A cysteine in a surface loop lies amid the binding site on this MOSC domain-containing protein from the Terrabacteria group. Around it are aromatic side chains, short helical stretches and several charged residues. The binder is a 93-residue helical miniprotein. All structures and effects described here come from a predictive model, not from measurement, and real binding may differ.

Target sequence: MNGKLEHIHIAPSAGSPMQSLPSVEAVAGVGLTGDRYARREGFWKEDGEESRDVTLIEAEEIERLAAEAGIELGPGDSRRNLTTRGIRLNELVGKEFWIGSVLARATEVCEPCTHLVALTGKPVIKPLTHRGGLRADLLSSGRINLGDAVRVKA

Starting binder sequence: QKYNEEFFNLFDEFTPIELVDYLLSVSRSFNKDVYKEFKEIVDKTSPEKIAKLDLNKIKEKAKEKVKNFDDDPEKSMPKDYIDLIKLTKEELQ

Predicted complex (target, then binder):
């Protein structure tokens, strides 16, 4: 199953607007260059070893939110770094997968939190529970580009 | 205090069963030890007992712990969720 990378977003700090990018440098064990998680500004900073490298969401789940709950989120409003299409991200939990040439390991579902509600002004927690995307660690470094394949490692 | 309002809206959006399910899943992102301990208790607790949780009691205890937010919400939010999970765990035991 091959997914495709449709959007790349970063934010330099918590609460700052997400910036859309056509490509970004991924750094193993760190995250995406310029992103708040790569700067260790995320909520796991004081707790140590928990995954902080990158977050992903399916474009299909954003679309479903609009169709089924009437909640419109624009590109980047999800606050996830990578928006994919054509791959079920929840099925990747515990597996290694490719983002273009970059190897990643999916660690857990990225549940919506109250911070996301505050930033969007929309009641997204219940409709995105168990559908909010994926947290992953980066196992290799490289450049990630729009249109890159997103696929499970064979 | 917009963040605080959104945090306490969790108690209005979910049934007790839904809230425990959500908290268990989200706890994995905040602290793996908290997650493991909470999962053990939830797995041993009947759905009927979970359904009878007094969410108002838990909400009031949580309000006492989340009185002053002057830090970055993204940094303080994991603590608030961990505190809520611990309070919920106490009510199930």
């Amino acid at each position: 199953m091959n997914g495709k990378l449709e959007h790349i977003h970063i934010a330099p700090s918590a609460g700052s607007p997400m910036q859309s990018l056509p490509s970004v440098e991924a750094v193993a064990g760190v995250g995406l260059t310029g992103d708040r998680y790569a700067r260790r500004e995320g909520f796991w900073k004081e707790d140590g070893e928990e995954s902080r490298d990158v977050t992903l969401i399916e474009a299909e789940e954003i679309e479903r939110l609009a169709a089924e709950a009437g909640i419109e989120l624009g590109p980047g409003d999800s606050r996830r770094n990578l928006t994919t299409r054509g791959i079920r991200l929840n099925e990747l939990v515990g597996k290694e997968f490719w983002i273009g040439s970059v190897l990643a390991r999916a660690t857990e579902v990225c549940e919506p939190c109250t911070h996301l509600v505050a930033l969007t002004g929309k009641p997204v927690i219940k409709p995105l529970t168990h559908r909010g995307g994926l947290r992953a660690d980066l196992l290799s470094s490289g450049r990630i580009n729009l249109g890159d394949a997103v696929r499970v490692k064979a | 205090q917009k963040y605080n309002e959104e945090f306490f809206n969790l108690f209005d959006e979910f049934t007790p069963i839904e809230l425990v399910d959500y908290l268990l899943s989200v706890s994995r992102s905040f602290n793996k030890d908290v997650y493991k301990e909470f999962k053990e208790i939830v797995d041993k607790t009947s759905p009927e007992k979970i359904a009878k949780l007094d969410l108002n009691k838990i909400k009031e205890k949580a309000k006492e712990k989340v009185k002053n937010f002057d830090d970055d919400p993204e940094k303080s939010m994991p603590k608030d969720y961990i505190d809520l999970i611990k309070l919920t765990k106490e009510e199930l035991q």

The starting binder meets the target mainly through three helices. Helix 1 lies against the target's Thr114, Val117 and Ile125. Helix 2 makes polar contacts with target residues including Glu111, Lys126 and His130, while helix 6 rests on the target's Phe43, Cys113 and His115. Each mutant is made from the best design so far and compared with it, and every mutation is in the binder.

The first mutant, Asp72Met, is predicted to be neutral. Position 72 lies in a loop, where neither the acid nor the methionine holds a steady contact with the target. The starting design is retained.

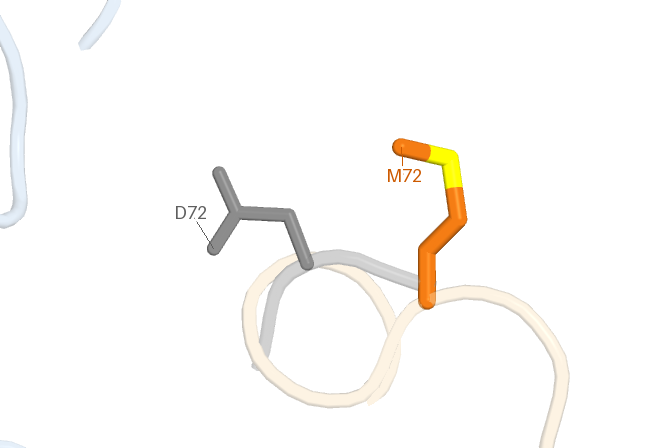
Asp72Met, with the old binder laid onto the new pose and no target residue near enough to draw; close-ups show old side chains in gray, new ones in orange and target residues in blue. Dashes in these pictures mark polar contacts in a single prediction; the text goes by what most predictions agree on, which may be fewer bonds.

Glu18Tyr, in helix 2, is predicted to be strongly deleterious. The glutamate forms a salt bridge with the target's Lys126, whereas the tyrosine only grazes the target's Thr129. An uncharged ring apparently offers little in return for the lost charge pair, and Glu18 stays.

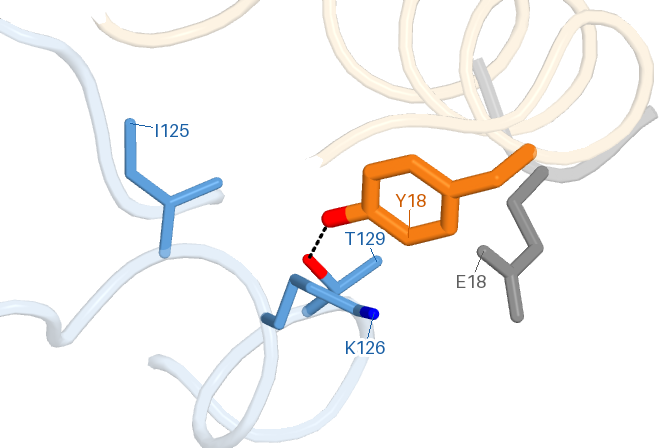
Glu18Tyr with target residues Ile125, Lys126 and Thr129.

Glu6Leu, in helix 1, is predicted to boost binding. The glutamate rests against the target's Val117, and the leucine extends that contact to Ala118. Both target side chains are nonpolar, so a hydrocarbon probably suits them better than a carboxylate that prefers water. Although the binder's Ser29 loses touch with the target's Trp44, this mutant becomes the best design so far.

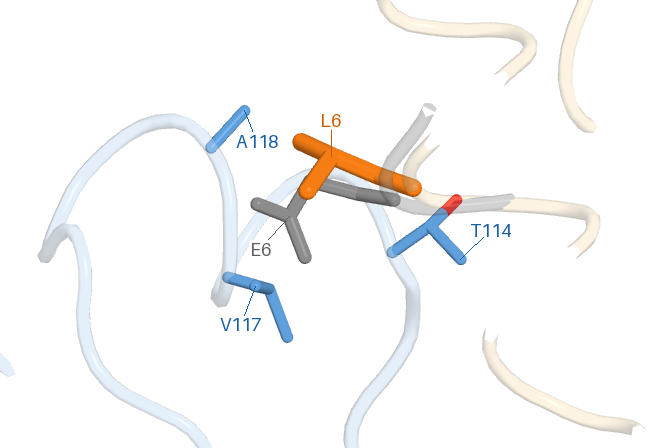
Glu6Leu with target residues Thr114, Val117 and Ala118.

The triple mutant Ser25Ile, Val26Leu and Lys32Ser scores far below that design and is discarded. Before mutation, Ser25 and Val26 in helix 2 both lie against the target's Glu111, with the serine hydrogen bonded to it. Lys32, in helix 3, only brushes the target's Glu50. The model cannot place the mutant with confidence, so its contacts are unknown. Losing a hydroxyl and adding bulk beside a carboxylate is a plausible cause, but the three mutations cannot be judged separately.

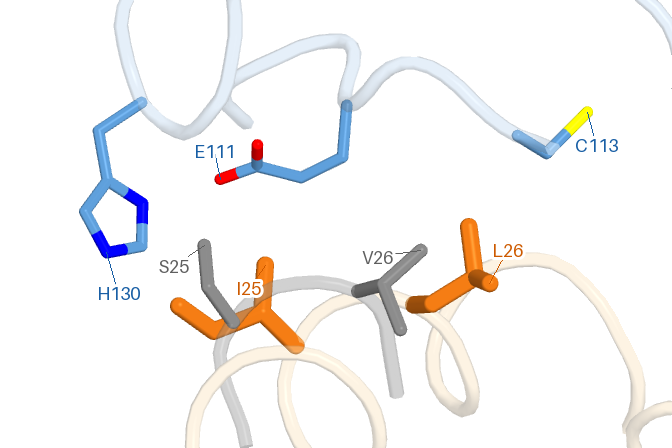
Ser25Ile and Val26Leu with target residues Glu111, Cys113 and His130.

With Glu18His, the predicted effect is strongly negative. The salt bridge to the target's Lys126 disappears, and the histidine finds no lasting partner. Tyrosine and histidine both remove the negative charge at a similar cost, which suggests that the charge is what this position supplies. The glutamate is kept.

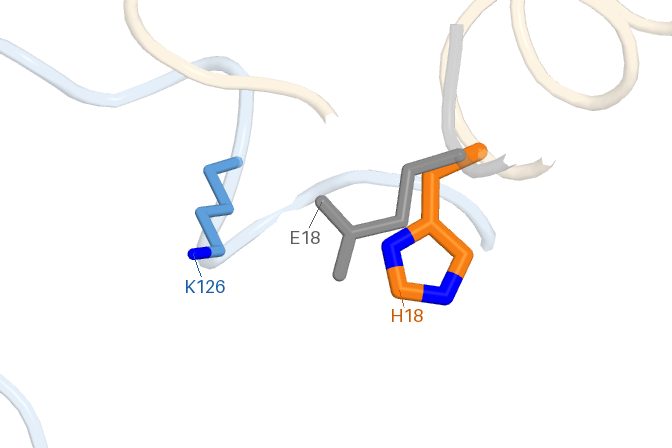
Glu18His with the target's Lys126.

Leu10Ile, in helix 1, leaves predicted binding essentially unchanged. Either isomer sits against the target's Ile125. Elsewhere, the binder's Tyr3 gains contact with the target's Ala118 and its Leu6 with the target's Gly121 and Lys122, while its Met77 leaves the target's His115. This nonpolar contact seems tolerant of where the side chain branches. Leu10 remains.

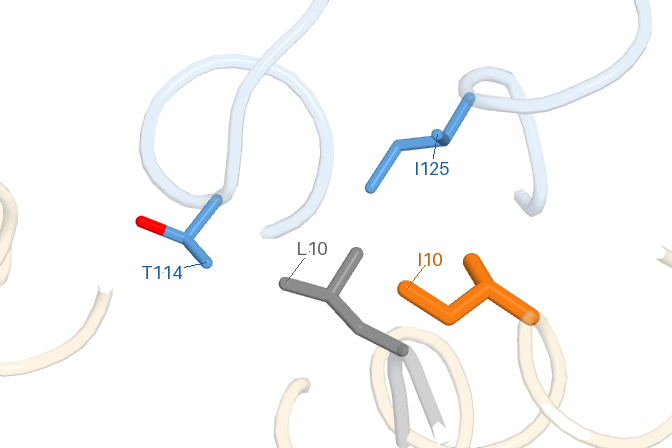
Leu10Ile with target residues Thr114 and Ile125.

Phe7Leu, also in helix 1, is predicted to be beneficial. The leucine touches the target's Thr114 just as the phenylalanine does, but its neighbors gain contacts: the binder's Tyr3 reaches the target's Ala118, and Leu6 reaches Thr114. The smaller side chain may let the helix settle more snugly, although Tyr3 makes the same gain in the neutral Leu10Ile mutant. Leu7 joins Leu6 in the best design so far.

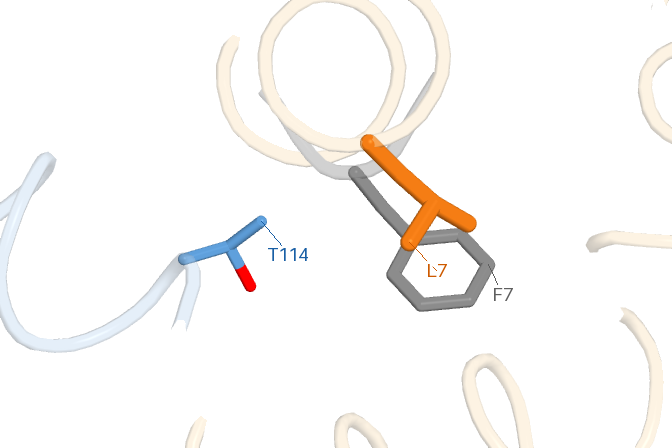
Phe7Leu with the target's Thr114.

By the model, Tyr81Phe in helix 6 makes the design much less likely to bind. The ring still lies on the target's Cys113 and Thr114, but without its hydroxyl it cannot hydrogen bond to the Thr114 backbone. A new contact between the binder's Pro73 and the target's His115 does not compensate. Because the side chains differ by only an oxygen atom, this hydrogen bond is the likely explanation, and the tyrosine is retained.

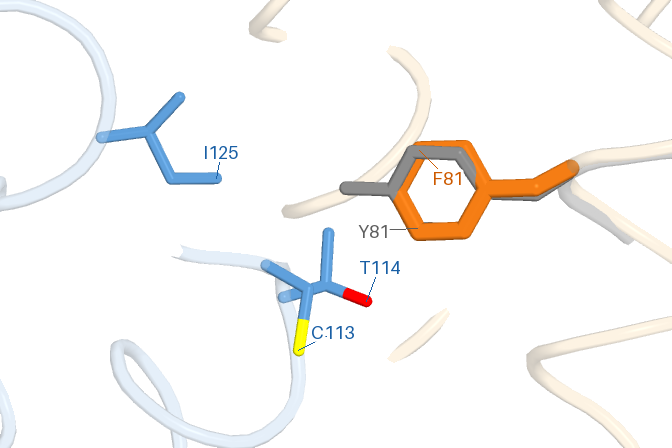
Tyr81Phe with target residues Cys113, Thr114 and Ile125.

Glu74Pro, in helix 6, scores about level with the best design so far. The glutamate touches the target's Ala14 and His115 and hydrogen bonds to the backbone of Gly15, while the proline merely skims the target's Phe43. A salt bridge present in the parent, between the binder's Arg28 and the target's Glu108, also goes. These interactions seem to contribute little on balance, but with no gain the proline is not adopted.

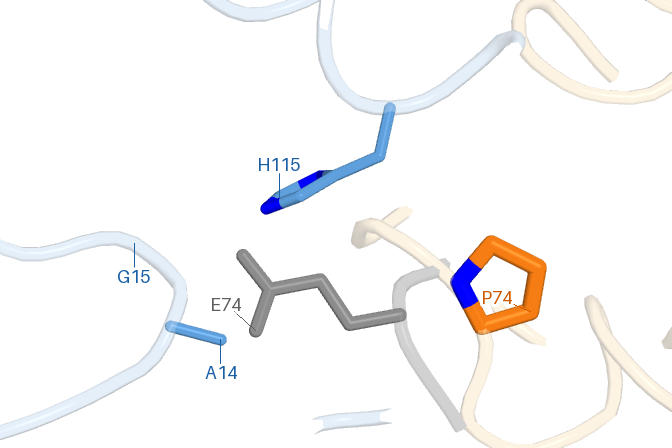
Glu74Pro with target residues Ala14, Gly15 and His115.

For Pro47Lys, in helix 4, the predicted effect is negligible. Neither residue engages the target, and a new backbone hydrogen bond between the binder's Lys32 and the target's Glu49 brings no evident advantage. Pro47 stays.

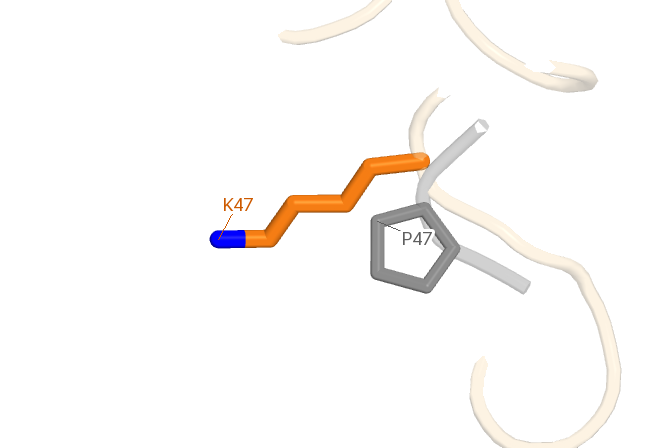
Pro47Lys, with no target residue close enough to be drawn.

Ile41Val, in helix 3, is predicted to be neutral. It trims a carbon from a side chain that has no steady contact with the target. The binder's Pro78 picks up a contact with the target's Phe43, but the mutation is not carried forward.

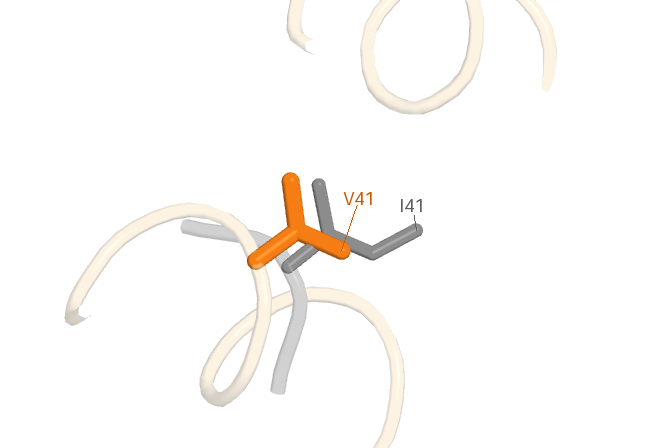
Ile41Val, with no target residue within drawing range.

Together, Ile58Val, Pro73Asp and Lys86Met have a positive predicted effect. They lie in helix 5, a loop and helix 6, respectively, and none of these positions steadily touches the target before or after. The only new contact is between the binder's Tyr3 and the target's Thr114. The contacts do little to explain the gain, which may be indirect and cannot be credited to any one mutation. All three enter the best design so far.

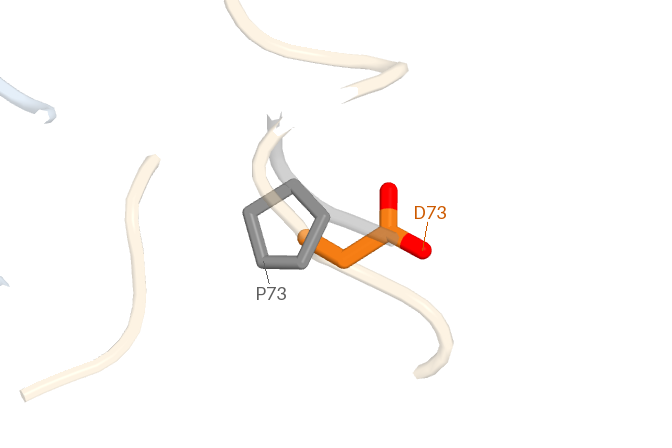
Pro73Asp, with no target residue near enough to appear.

The combination of Phe14Tyr, Lys75Phe and Met77Phe is predicted to diminish binding sharply. In the loop after helix 1, Tyr14 keeps the phenylalanine's contacts with the target's Ile125 and Lys126 and adds a hydrogen bond to Thr129. Position 75, in helix 6, stays clear of the target. At position 77, methionine lies on the target's Trp44 and Cys113, whereas phenylalanine lies on Phe43, Cys113 and His115. A rigid ring may fit here less well than a flexible chain, but the contacts single out no cause. The mutant is set aside.

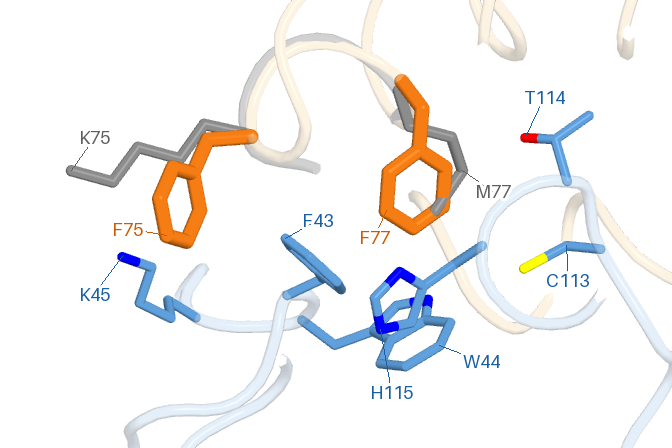
Met77Phe and Lys75Phe with target residues Phe43, Trp44, Lys45, Cys113, Thr114 and His115.

A mutant carrying Glu13Ile, Tyr22Asn and Lys32Asn scores far below the best design so far and is dropped. In the parent, Glu13 of helix 1 makes a backbone hydrogen bond with the target's Lys126, and Lys32 hardly reaches the target's Glu49. Tyr22, in helix 2, lies on the target's Ile125 and Thr129 and hydrogen bonds to the backbone of Pro112. The mutant has no reliable predicted pose. Removing so well-connected a tyrosine is a likely contributor, though it is not tested alone.

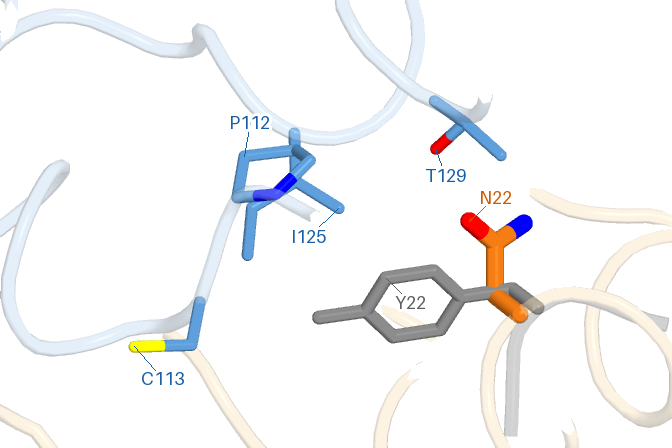
Tyr22Asn, with the mutant laid onto the earlier design's pose, beside target residues Pro112, Cys113, Ile125 and Thr129.

Tyr22Asn combined with Lys32Ser and Pro78Phe is predicted to be highly deleterious. The short asparagine hydrogen bonds to the target's Thr129 but loses the tyrosine's ring packing and its bond to the target's Pro112. Ser32 makes a backbone hydrogen bond with the target's Glu49. In helix 6, Pro78 sits against the target's Trp44, while the larger phenylalanine only glances off Phe43 and Trp44.

Elsewhere, the binder's Glu74 gains a hydrogen bond to the target's His115 as Tyr3 loses one, and Arg28 loses its salt bridge to the target's Glu108. Both mutants containing Asn22 fare badly, which points to the tyrosine, but both also replace Lys32. None of these mutations is kept.

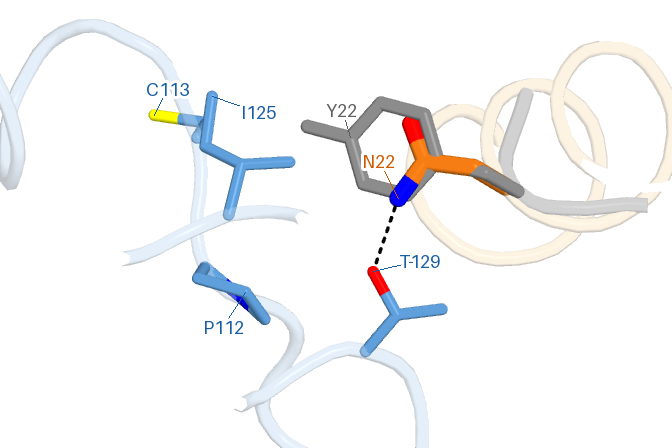
Tyr22Asn with target residues Pro112, Cys113, Ile125 and Thr129.

Phe8Glu, in helix 1, makes the design less likely to bind, by the model. Neither side chain has a steady contact with the target, so the interface offers no explanation. The phenylalanine may support the binder's own fold in a way that a charged residue cannot. It is retained.

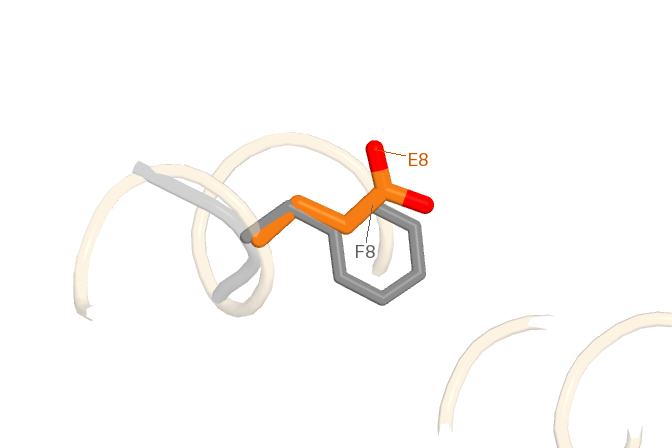
Phe8Glu, with no target residue close enough to be shown.

The predicted effect of Leu6Arg, Arg28Thr and Met77Gln together is negative. Arg6 touches the target's Thr114, Val117 and Ala118 as the leucine does, but brings a charge to a largely nonpolar patch. In helix 2, Thr28 reduces the salt bridge with the target's Glu108 to a hydrogen bond. Gln77 leaves the target's Trp44, lies on Cys113 and His115, and hydrogen bonds to Thr114 and to the backbone of both Thr114 and His115. The binder's Phe30 gains contact with the target's Cys113, while its Tyr3 loses the target's Ala118. The new hydrogen bonds may not repay the cost of taking polar groups out of water, though the blame cannot be apportioned. The mutant is not adopted.

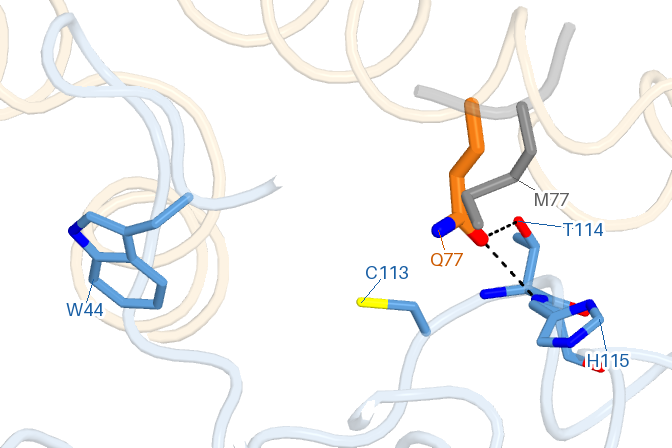
Met77Gln with target residues Trp44, Cys113, Thr114 and His115.

The best design overall carries Glu6Leu, Phe7Leu, Ile58Val, Pro73Asp and Lys86Met. It scores far above the starting design, and its interface is predicted with confidence.

Final binder sequence: QKYNELLFNLFDEFTPIELVDYLLSVSRSFNKDVYKEFKEIVDKTSPEKIAKLDLNKVKEKAKEKVKNFDDDDEKSMPKDYIDLIMLTKEELQ

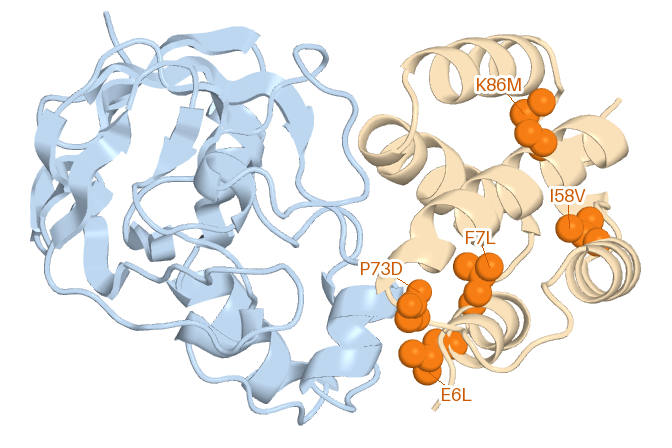
The whole final complex, with the target in pale blue, the binder in pale orange and the side chains that differ from the start as orange spheres.

Against this target, the predictions favor aliphatic packing from helix 1, combined with well-placed polar groups elsewhere. Leucine is preferred at binder positions 6 and 7, facing the target's Thr114, Val117 and Ala118, while leucine or isoleucine serves at position 10 against the target's Ile125. The clearest polar preferences are for glutamate at position 18, paired with the target's Lys126, and tyrosine at position 81, bonded to the target's Thr114 backbone.

On weaker evidence from combined mutations, the model favors keeping Tyr22 by the target's Pro112, the small Ser25 and Val26 by its Glu111, and Met77 and Pro78 on its Trp44. Val58, Asp73 and Met86 are supported only as a set. The changes to avoid, by these predictions, are removing the charge at position 18 or the hydroxyl at position 81, placing charged residues at position 6, and replacing Phe8 with an acid, even though it makes no steady contact with the target.